# Exploring a minibinder's interface with a DUF4402 protein

The starting design is an 80-residue minibinder modelled against a DUF4402 domain-containing protein from Paraglaciecola. Its long second strand pairs with target strands through backbone hydrogen bonds, while its helices rest on the neighbouring surface.

Target sequence: MEVNVPLSFGTFAIPNNSSVSQLTISTNFRSYSTNHIHVIQPGQPGEYKLVEFPVYTRLFLNASLPQQSTVFVGETERFTLTNIELPDSVITDSNGEADLLVGATIESSGNGGRYLDTKYDLPLIFTINY

Starting binder sequence: QPLATIRRLPDGSYEVTLRVRFTAFALPDIMPEAEFDRPYDAAPDTPAGLTRLLIEIYRRAGRSVALLEAVLEAVRAAEQ

Folding the sequences together gives this model.
Amino acid sequence: MEVNVPLSFGTFAIPNNSSVSQLTISTNFRSYSTNHIHVIQPGQPGEYKLVEFPVYTRLFLNASLPQQSTVFVGETERFTLTNIELPDSVITDSNGEADLLVGATIESSGNGGRYLDTKYDLPLIFTINY
Amino acid sequence: QPLATIRRLPDGSYEVTLRVRFTAFALPDIMPEAEFDRPYDAAPDTPAGLTRLLIEIYRRAGRSVALLEAVLEAVRAAEQ
């Protein structure tokens, strides 16, 4: 599998966690936030290539949700991946390849807990069947 | 850790895991009392401008600015 552009939520501020706040990266290359998330540097949708599949084959895609964020050092309040913008299927070309454009939504917990000023890591998981 | 991995599952399907990374800031609790106009409610015209404002807010609050300085450098590099 090839990564052309990794999906990113960018850099944002979340000064308040008294209610659930959302950040969405759409496959139309737009993003928006709700409530207490304020974008500092916008992210982008992910651009990936599926490779080494059978040629001219429909691949069915299914999201695995929800997923939780982690940090590289310590423990903090978590962000939750609550949506993946993913086609139901794609068809491979004459090389057994298919391009994917992937969007997503994360949510804050809304429980009043504070987030650390740090980098977060989050798994985005889906399955492929054919 | 690679940005994308794929493995075959026992049922013959494939599981894809993408790594998504991002940076978040909670801001100091007393930010509304700062002399800066509502920085989290109104974005400056540029990412670098907002990042510089946040650096000043964090310094006045006695908080580390190392991560914000790295963000500023990345934002400035992208403008070139």

That strand runs from binder Tyr14, beside target Phe53 and Tyr130, to binder Phe25, beside target Thr11 and Asp117. All structures and outcomes here are a model's predictions, plausible but untested by experiment. Each step makes changes to the running best binder and is compared with it.

## Step 1: Valine in place of Leu18

Q: Frankly, is valine in place of Leu18 bad news for binding?

A: No, the prediction is about neutral. Valine keeps the backbone hydrogen bond to target Leu124 and the packing against target Tyr48 and Leu124, but no longer reaches target Met1 or Phe126. Leucine's extra reach appears dispensable. The starting design remains the running best.

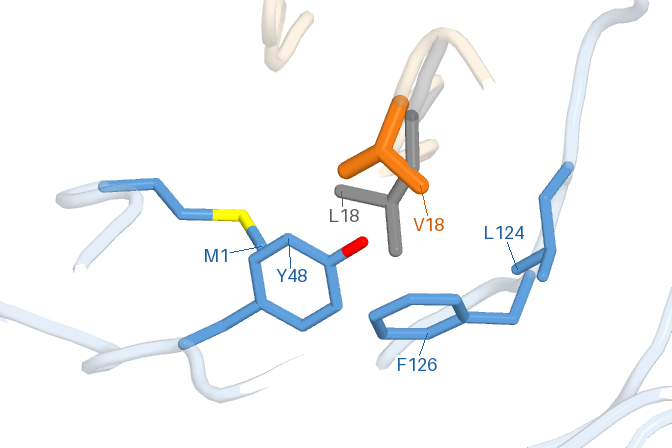
Valine in place of Leu18 near target Met1, Tyr48, Leu124 and Phe126, with the old side chain gray, the new one orange and the target's residues blue. These views use one predicted model apiece and draw its polar contacts as dashes; a bond that most other predictions lack is treated as absent in the text.

## Step 2: Glutamate in place of Ala70

Q: If the running best acquires glutamate in place of Ala70, which way would binding move?

A: Upward, the model predicts. Alanine, on the third helix, has no lasting contact with the target, whereas the longer, negatively charged glutamate forms a salt bridge with target Lys119. That pairing probably explains the gain, perhaps helped by new contacts elsewhere, including those of binder Glu33 with target Pro15 and His36. The change is carried forward.

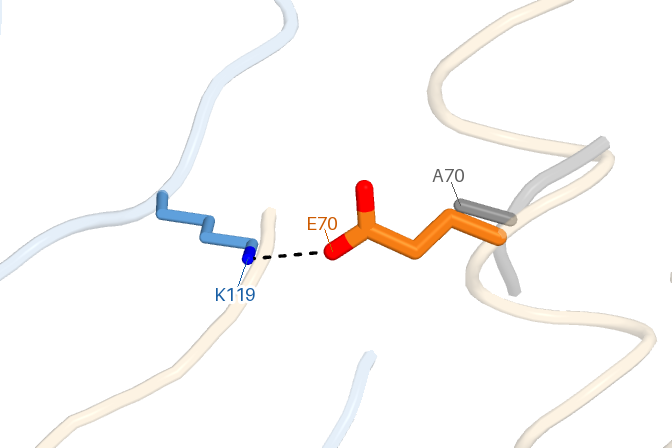
Glutamate in place of Ala70, with target Lys119.

## Step 3: Isoleucine in place of Val20, glycine in place of Arg21, glutamine in place of Pro28

Q: A short answer, please: what is the expected effect of these changes?

A: They are expected to enhance binding greatly. Isoleucine keeps valine's contacts with target Leu7, Phe9 and Leu124 and adds packing against target Leu122, plausibly filling this hydrophobic site better. Glycine gives up arginine's salt bridge to target Asp121 and its contact with target Phe72, but keeps a backbone hydrogen bond to target Ser8. In the loop, glutamine reaches target Arg114, where proline had no regular partner. No single change can be credited, and all three are carried forward.

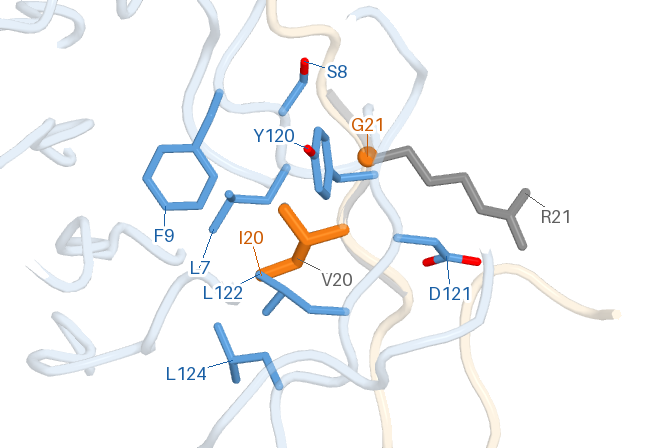
Isoleucine in place of Val20 and glycine in place of Arg21, with target Leu7, Ser8, Phe9, Asp121, Leu122 and Leu124.

## Step 4: Methionine in place of Ile6, arginine in place of Leu9, isoleucine in place of Val75

Q: Briefly: these changes and binding?

A: They are predicted to impair it severely. On the first strand, methionine retains contact with target Phe53 and adds target Met1, while arginine, like leucine, only grazes target Thr127. On the third helix, isoleucine meets target Gln41 as valine did. These similar contacts do not explain the drop, though binder Tyr40 also loses its hydrogen bond to target Val39. None of the changes is kept.

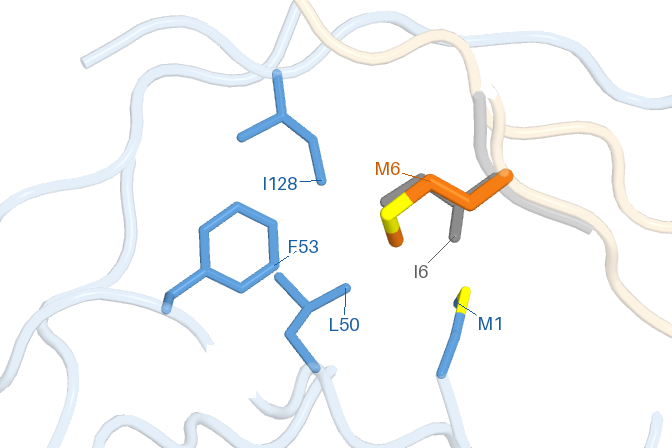
Methionine in place of Ile6, with target Met1, Leu50, Phe53 and Ile128.

## Step 5: Phenylalanine in place of Tyr14

Q: I'm worried that phenylalanine in place of Tyr14 might wreck binding. Should I be?

A: Yes, binding is predicted to worsen sharply. Both rings lie against target Phe53 and Tyr130, and the backbone bond to target Ile128 survives. Binder Glu33 loses some packing elsewhere, but the local contacts do not reveal why the hydroxyl matters. Tyrosine stays.

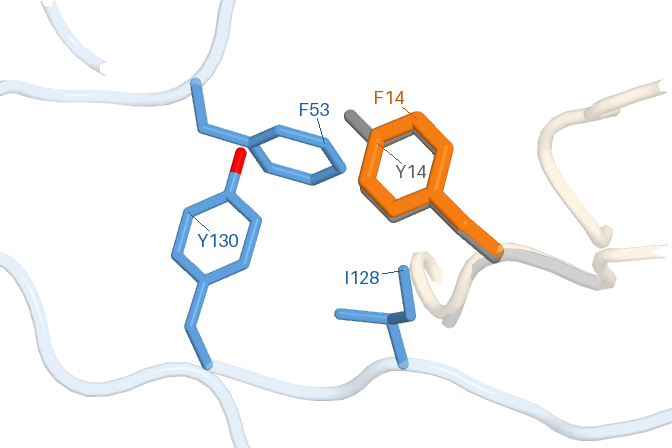
Phenylalanine in place of Tyr14, with target Phe53, Ile128 and Tyr130.

## Step 6: Tryptophan in place of Tyr14, methionine in place of Ile20, tyrosine in place of Glu70

Q: Is the binder improved by this combination?

A: It appears not; computed binding is far worse. Tryptophan loses contact with target Tyr130, and tyrosine cannot replace glutamate's salt bridge to target Lys119. Methionine keeps isoleucine's partners and also reaches target Leu81. The losses may outweigh that addition, and the set is dropped.

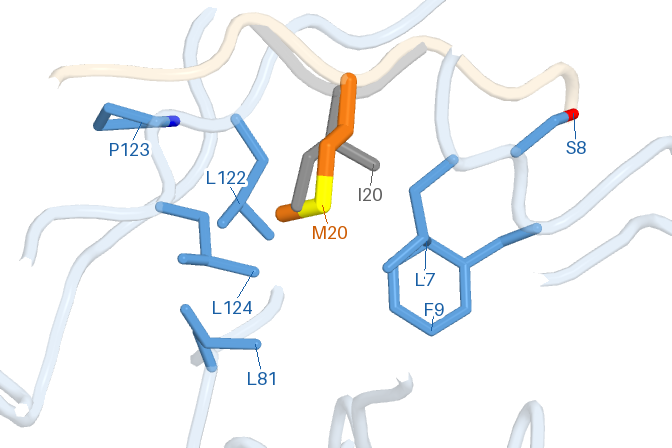
Methionine in place of Ile20, with target Leu7, Phe9, Leu81, Leu122 and Leu124.

## Step 7: Serine in place of Tyr14, methionine in place of Phe22, lysine in place of Phe25

Q: Honestly, is this trio bad news for binding?

A: Yes, predicted binding suffers badly. Little serine reaches neither target Phe53 nor Tyr130. Methionine keeps phenylalanine's hydrophobic neighbours, including target Phe9, Phe12 and Phe79, while lysine shifts from target Thr11 and Asp117 to Ala13 and Ile40. Removing three rings probably loosens the strand's fit, so all three stay.

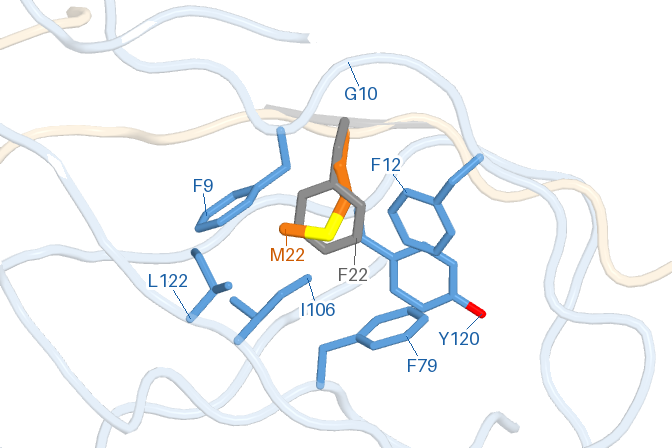
Methionine in place of Phe22, with target Phe9, Phe12, Phe79, Ile106, Tyr120 and Leu122.

## Step 8: Histidine in place of Tyr14, valine in place of Ile20, alanine in place of Leu54

Q: Suppose the running best acquires these changes: where would binding go?

A: Steeply downward, in the model. Histidine keeps tyrosine's partners but is more polar. Valine gives up packing against target Leu122, and alanine, on the second helix, loses leucine's contact with target Ile40. Reduced hydrophobic packing is a plausible shared cause. The running best stands.

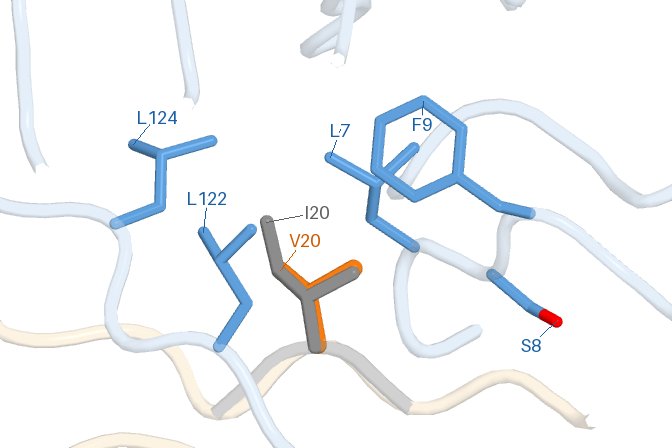
Valine in place of Ile20, with target Leu7, Phe9, Leu122 and Leu124.

## Step 9: Threonine in place of Glu70

Q: If you would: what should threonine in place of Glu70 do?

A: It is expected to diminish binding greatly. Short, uncharged threonine loses the salt bridge to target Lys119 and finds no stable substitute. Alanine and tyrosine lack that bridge too, which supports the inference that the charge pair matters. Glutamate stays.

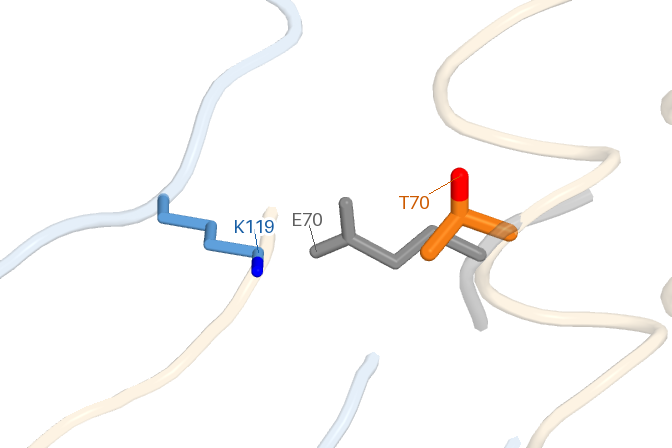
Threonine in place of Glu70, with target Lys119.

## Step 10: Isoleucine in place of Val75

Q: In short: isoleucine in place of Val75 and binding?

A: It impairs modelled binding heavily. Both side chains rest against target Gln41, so the contacts offer no explanation. This change alone could account for the drop in step 4, although that does not clear its companions there. Valine is retained.

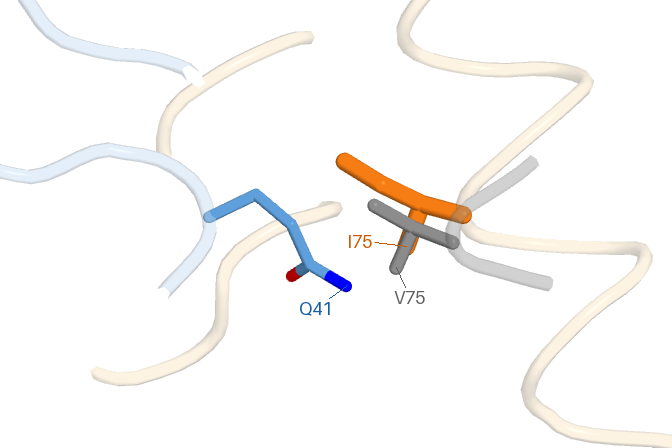
Isoleucine in place of Val75, with target Gln41.

## Step 11: Lysine in place of Glu33

Q: Should I worry about lysine in place of Glu33?

A: Yes, binding is predicted to weaken greatly. From the first helix, glutamate touches target Pro15 and hydrogen-bonds to target Asn16, His36 and His38. Lysine retains only packing against target Asn16. Its positively charged tip cannot accept hydrogen bonds, which likely undoes this polar network. The change is discarded.

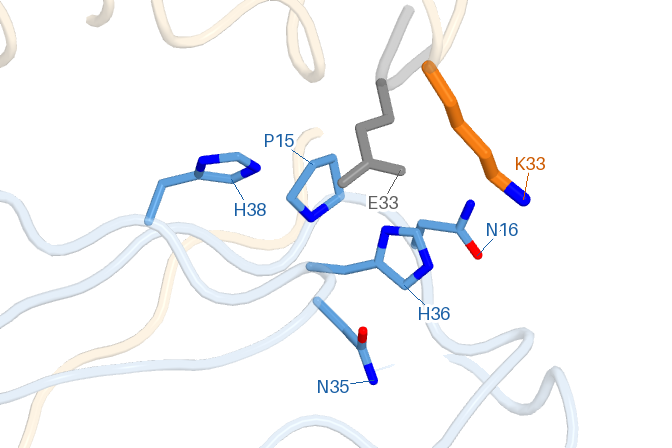
Lysine in place of Glu33, with target Pro15, Asn16, His36 and His38.

## Step 12: Aspartate in place of Glu15, tyrosine in place of Val16, tryptophan in place of Ala26

Q: Do these changes improve the binder?

A: Apparently not; predicted binding falls a long way. The shorter aspartate only brushes target Ile125, where glutamate packed. Tyrosine adds target Leu50, and tryptophan spreads from the loop onto target Ile14, Asn16, Asn17 and Arg114. However, binder Ile6 loses target Phe53 and binder Gln28 loses target Arg114, suggesting that the large rings displace their neighbours. Nothing is carried forward.

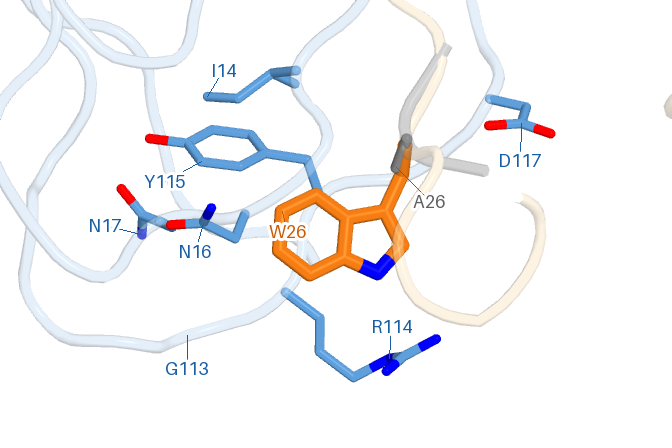
Tryptophan in place of Ala26, with target Ile14, Asn16, Asn17, Arg114, Tyr115 and Asp117.

## Step 13: Serine in place of Thr5, proline in place of Thr23, glycine in place of Gln28

Q: Plainly put, is this set bad news?

A: Yes, computed binding suffers severely. Binder Thr23 makes backbone hydrogen bonds with target Gly10 and Phe12, and these vanish with proline, which lacks an amide hydrogen. Glycine loses glutamine's contact with target Arg114, while neither residue at binder position 5 engages the target. Broken strand pairing is the likeliest cause, though it is not tested alone. The set is rejected.

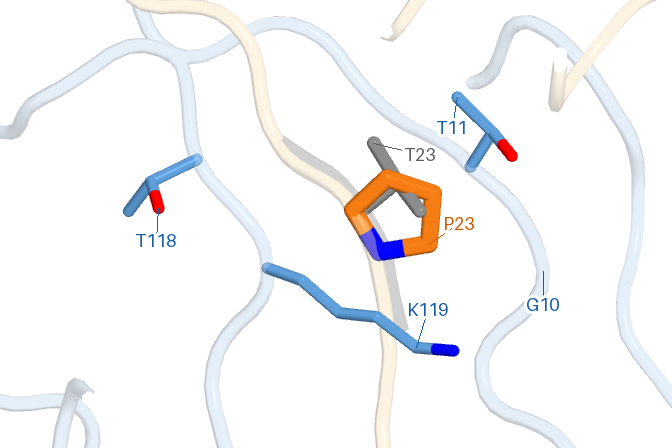
Proline in place of Thr23, with target Gly10, Thr11, Thr118 and Lys119.

## Step 14: Valine in place of Thr23, lysine in place of Phe25, tyrosine in place of Leu67

Q: Were the running best to take these changes, which way would binding move?

A: Far downward, by prediction. Valine preserves the strand pairing, and lysine forms a salt bridge with target Asp117. Tyrosine, on the third helix, trades leucine's contacts with target Thr118 and Lys119 for target Thr11. Binder Ala26 and Glu33 lose hydrogen bonds to target Asp117 and His36, respectively, so the new contacts may come at the expense of better ones. None of the changes is kept.

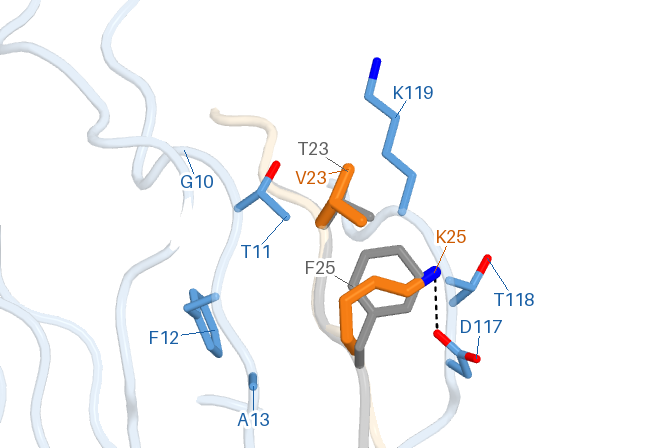
Lysine in place of Phe25 and valine in place of Thr23, with target Thr11, Ala13, Asp117 and Lys119.

## Step 15: Tryptophan in place of Phe36

Q: Could you kindly sum up the expected effect of tryptophan in place of Phe36?

A: Much weaker binding is expected. Tryptophan keeps this first-helix position's contacts with target Ala13 and His38, adding packing against target Pro15 and a hydrogen bond to target His38. Yet binder Glu33 loses target Pro15, and binder Tyr40 loses its bond to target Val39. The larger ring may crowd the patch. Phenylalanine stays.

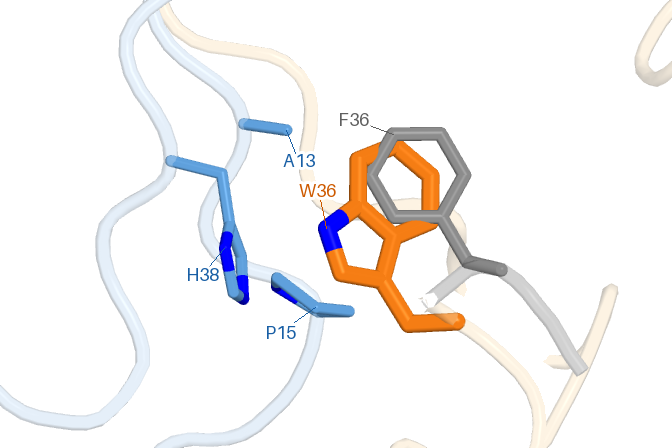
Tryptophan in place of Phe36, with target Ala13, Pro15 and His38.

## Step 16: Tyrosine in place of Leu9

Q: Briefly: tyrosine in place of Leu9 and binding?

A: Little or no effect is predicted. Leucine only skims target Thr127 and tyrosine makes no persistent contact, so there seems little to lose. The running best keeps leucine.

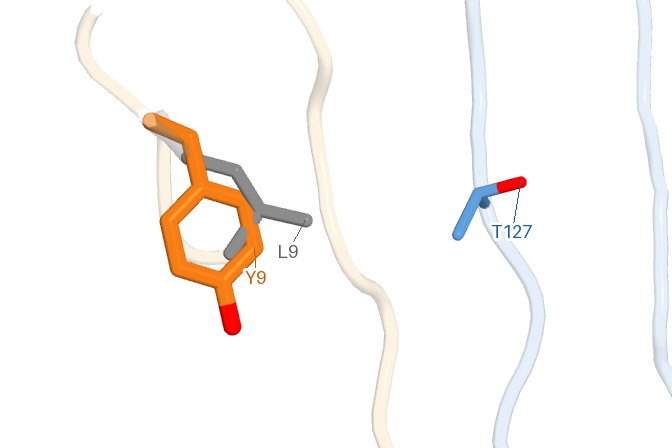
Tyrosine in place of Leu9, with target Thr127.

## Step 17: Glycine in place of Ile20, aspartate in place of Gly21, aspartate in place of Gln28

Q: I fear these changes might ruin binding. Is that justified?

A: Yes, predicted binding is much worse. Glycine keeps the backbone bond to target Leu122 but loses all of isoleucine's packing, probably leaving a hydrophobic gap. Binder Asp21 lacks the earlier bond to target Ser8. Binder Asp28 gains a salt bridge with target Arg114, apparently too little to compensate. The changes are set aside.

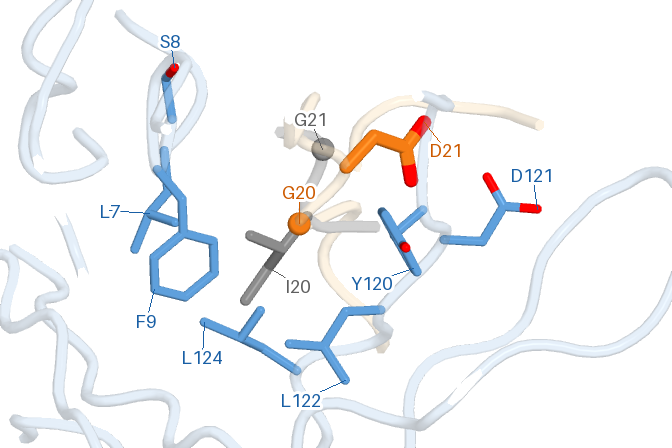
Glycine in place of Ile20 and aspartate in place of Gly21, with target Leu7, Ser8, Phe9, Asp121, Leu122 and Leu124.

## Step 18: Leucine in place of Val16, methionine in place of Ile20, arginine in place of Leu67

Q: Is the binder better for these changes?

A: It appears not; modelled binding worsens greatly. Leucine loses valine's contact with target Ile128, while methionine keeps isoleucine's partners. Arginine exchanges packing against target Thr118 and Lys119 for a hydrogen bond to the backbone of target Asp117. Poorer packing may be responsible, but no change is isolated, and none is kept.

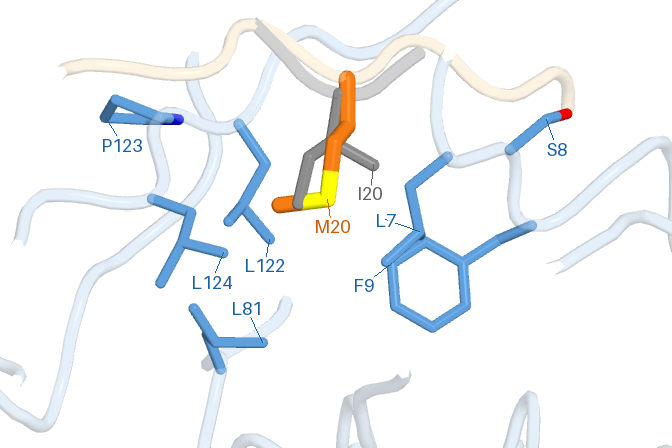
Methionine in place of Ile20, with target Leu7, Phe9, Leu81, Leu122 and Leu124.

## The resulting design

The overall best is the design from step 3, with isoleucine in place of Val20, glycine in place of Arg21, glutamine in place of Pro28 and glutamate in place of Ala70. It is predicted to bind far better than the start, and its interface is modelled with confidence.

Final binder sequence: QPLATIRRLPDGSYEVTLRIGFTAFALQDIMPEAEFDRPYDAAPDTPAGLTRLLIEIYRRAGRSVALLEEVLEAVRAAEQ

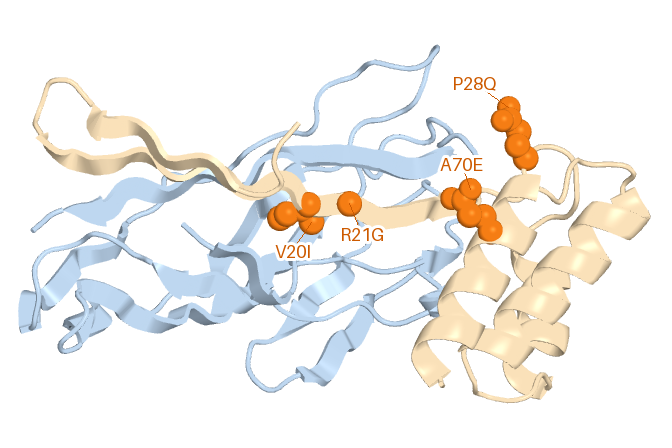
The whole final complex, with the target pale blue, the binder pale orange and the side chains that differ from the start as orange spheres.

## What this target wants from a binder

The predictions favor an unbroken binder strand from position 14 to 25, paired with the target's backbone and presenting hydrophobic side chains at 16, 18, 20 and 22. Binder position 14 prefers tyrosine even over phenylalanine, while 18 accepts leucine or valine. Binder Ile20, Gly21 and Gln28 are favored as a group, and the case for keeping Phe22, Phe25, Leu54 and Leu67 also rests on combined changes.

On the binder's helices, the predictions favor glutamate at 70, facing target Lys119, and at 33, facing target Asn16, His36 and His38. They disfavor giving up either glutamate, or enlarging binder Phe36 to tryptophan or Val75 to isoleucine. Proline at binder position 23 and glycine at 20 also look best avoided. An added contact is no guarantee of better predicted binding, particularly when neighbouring contacts are lost along the way.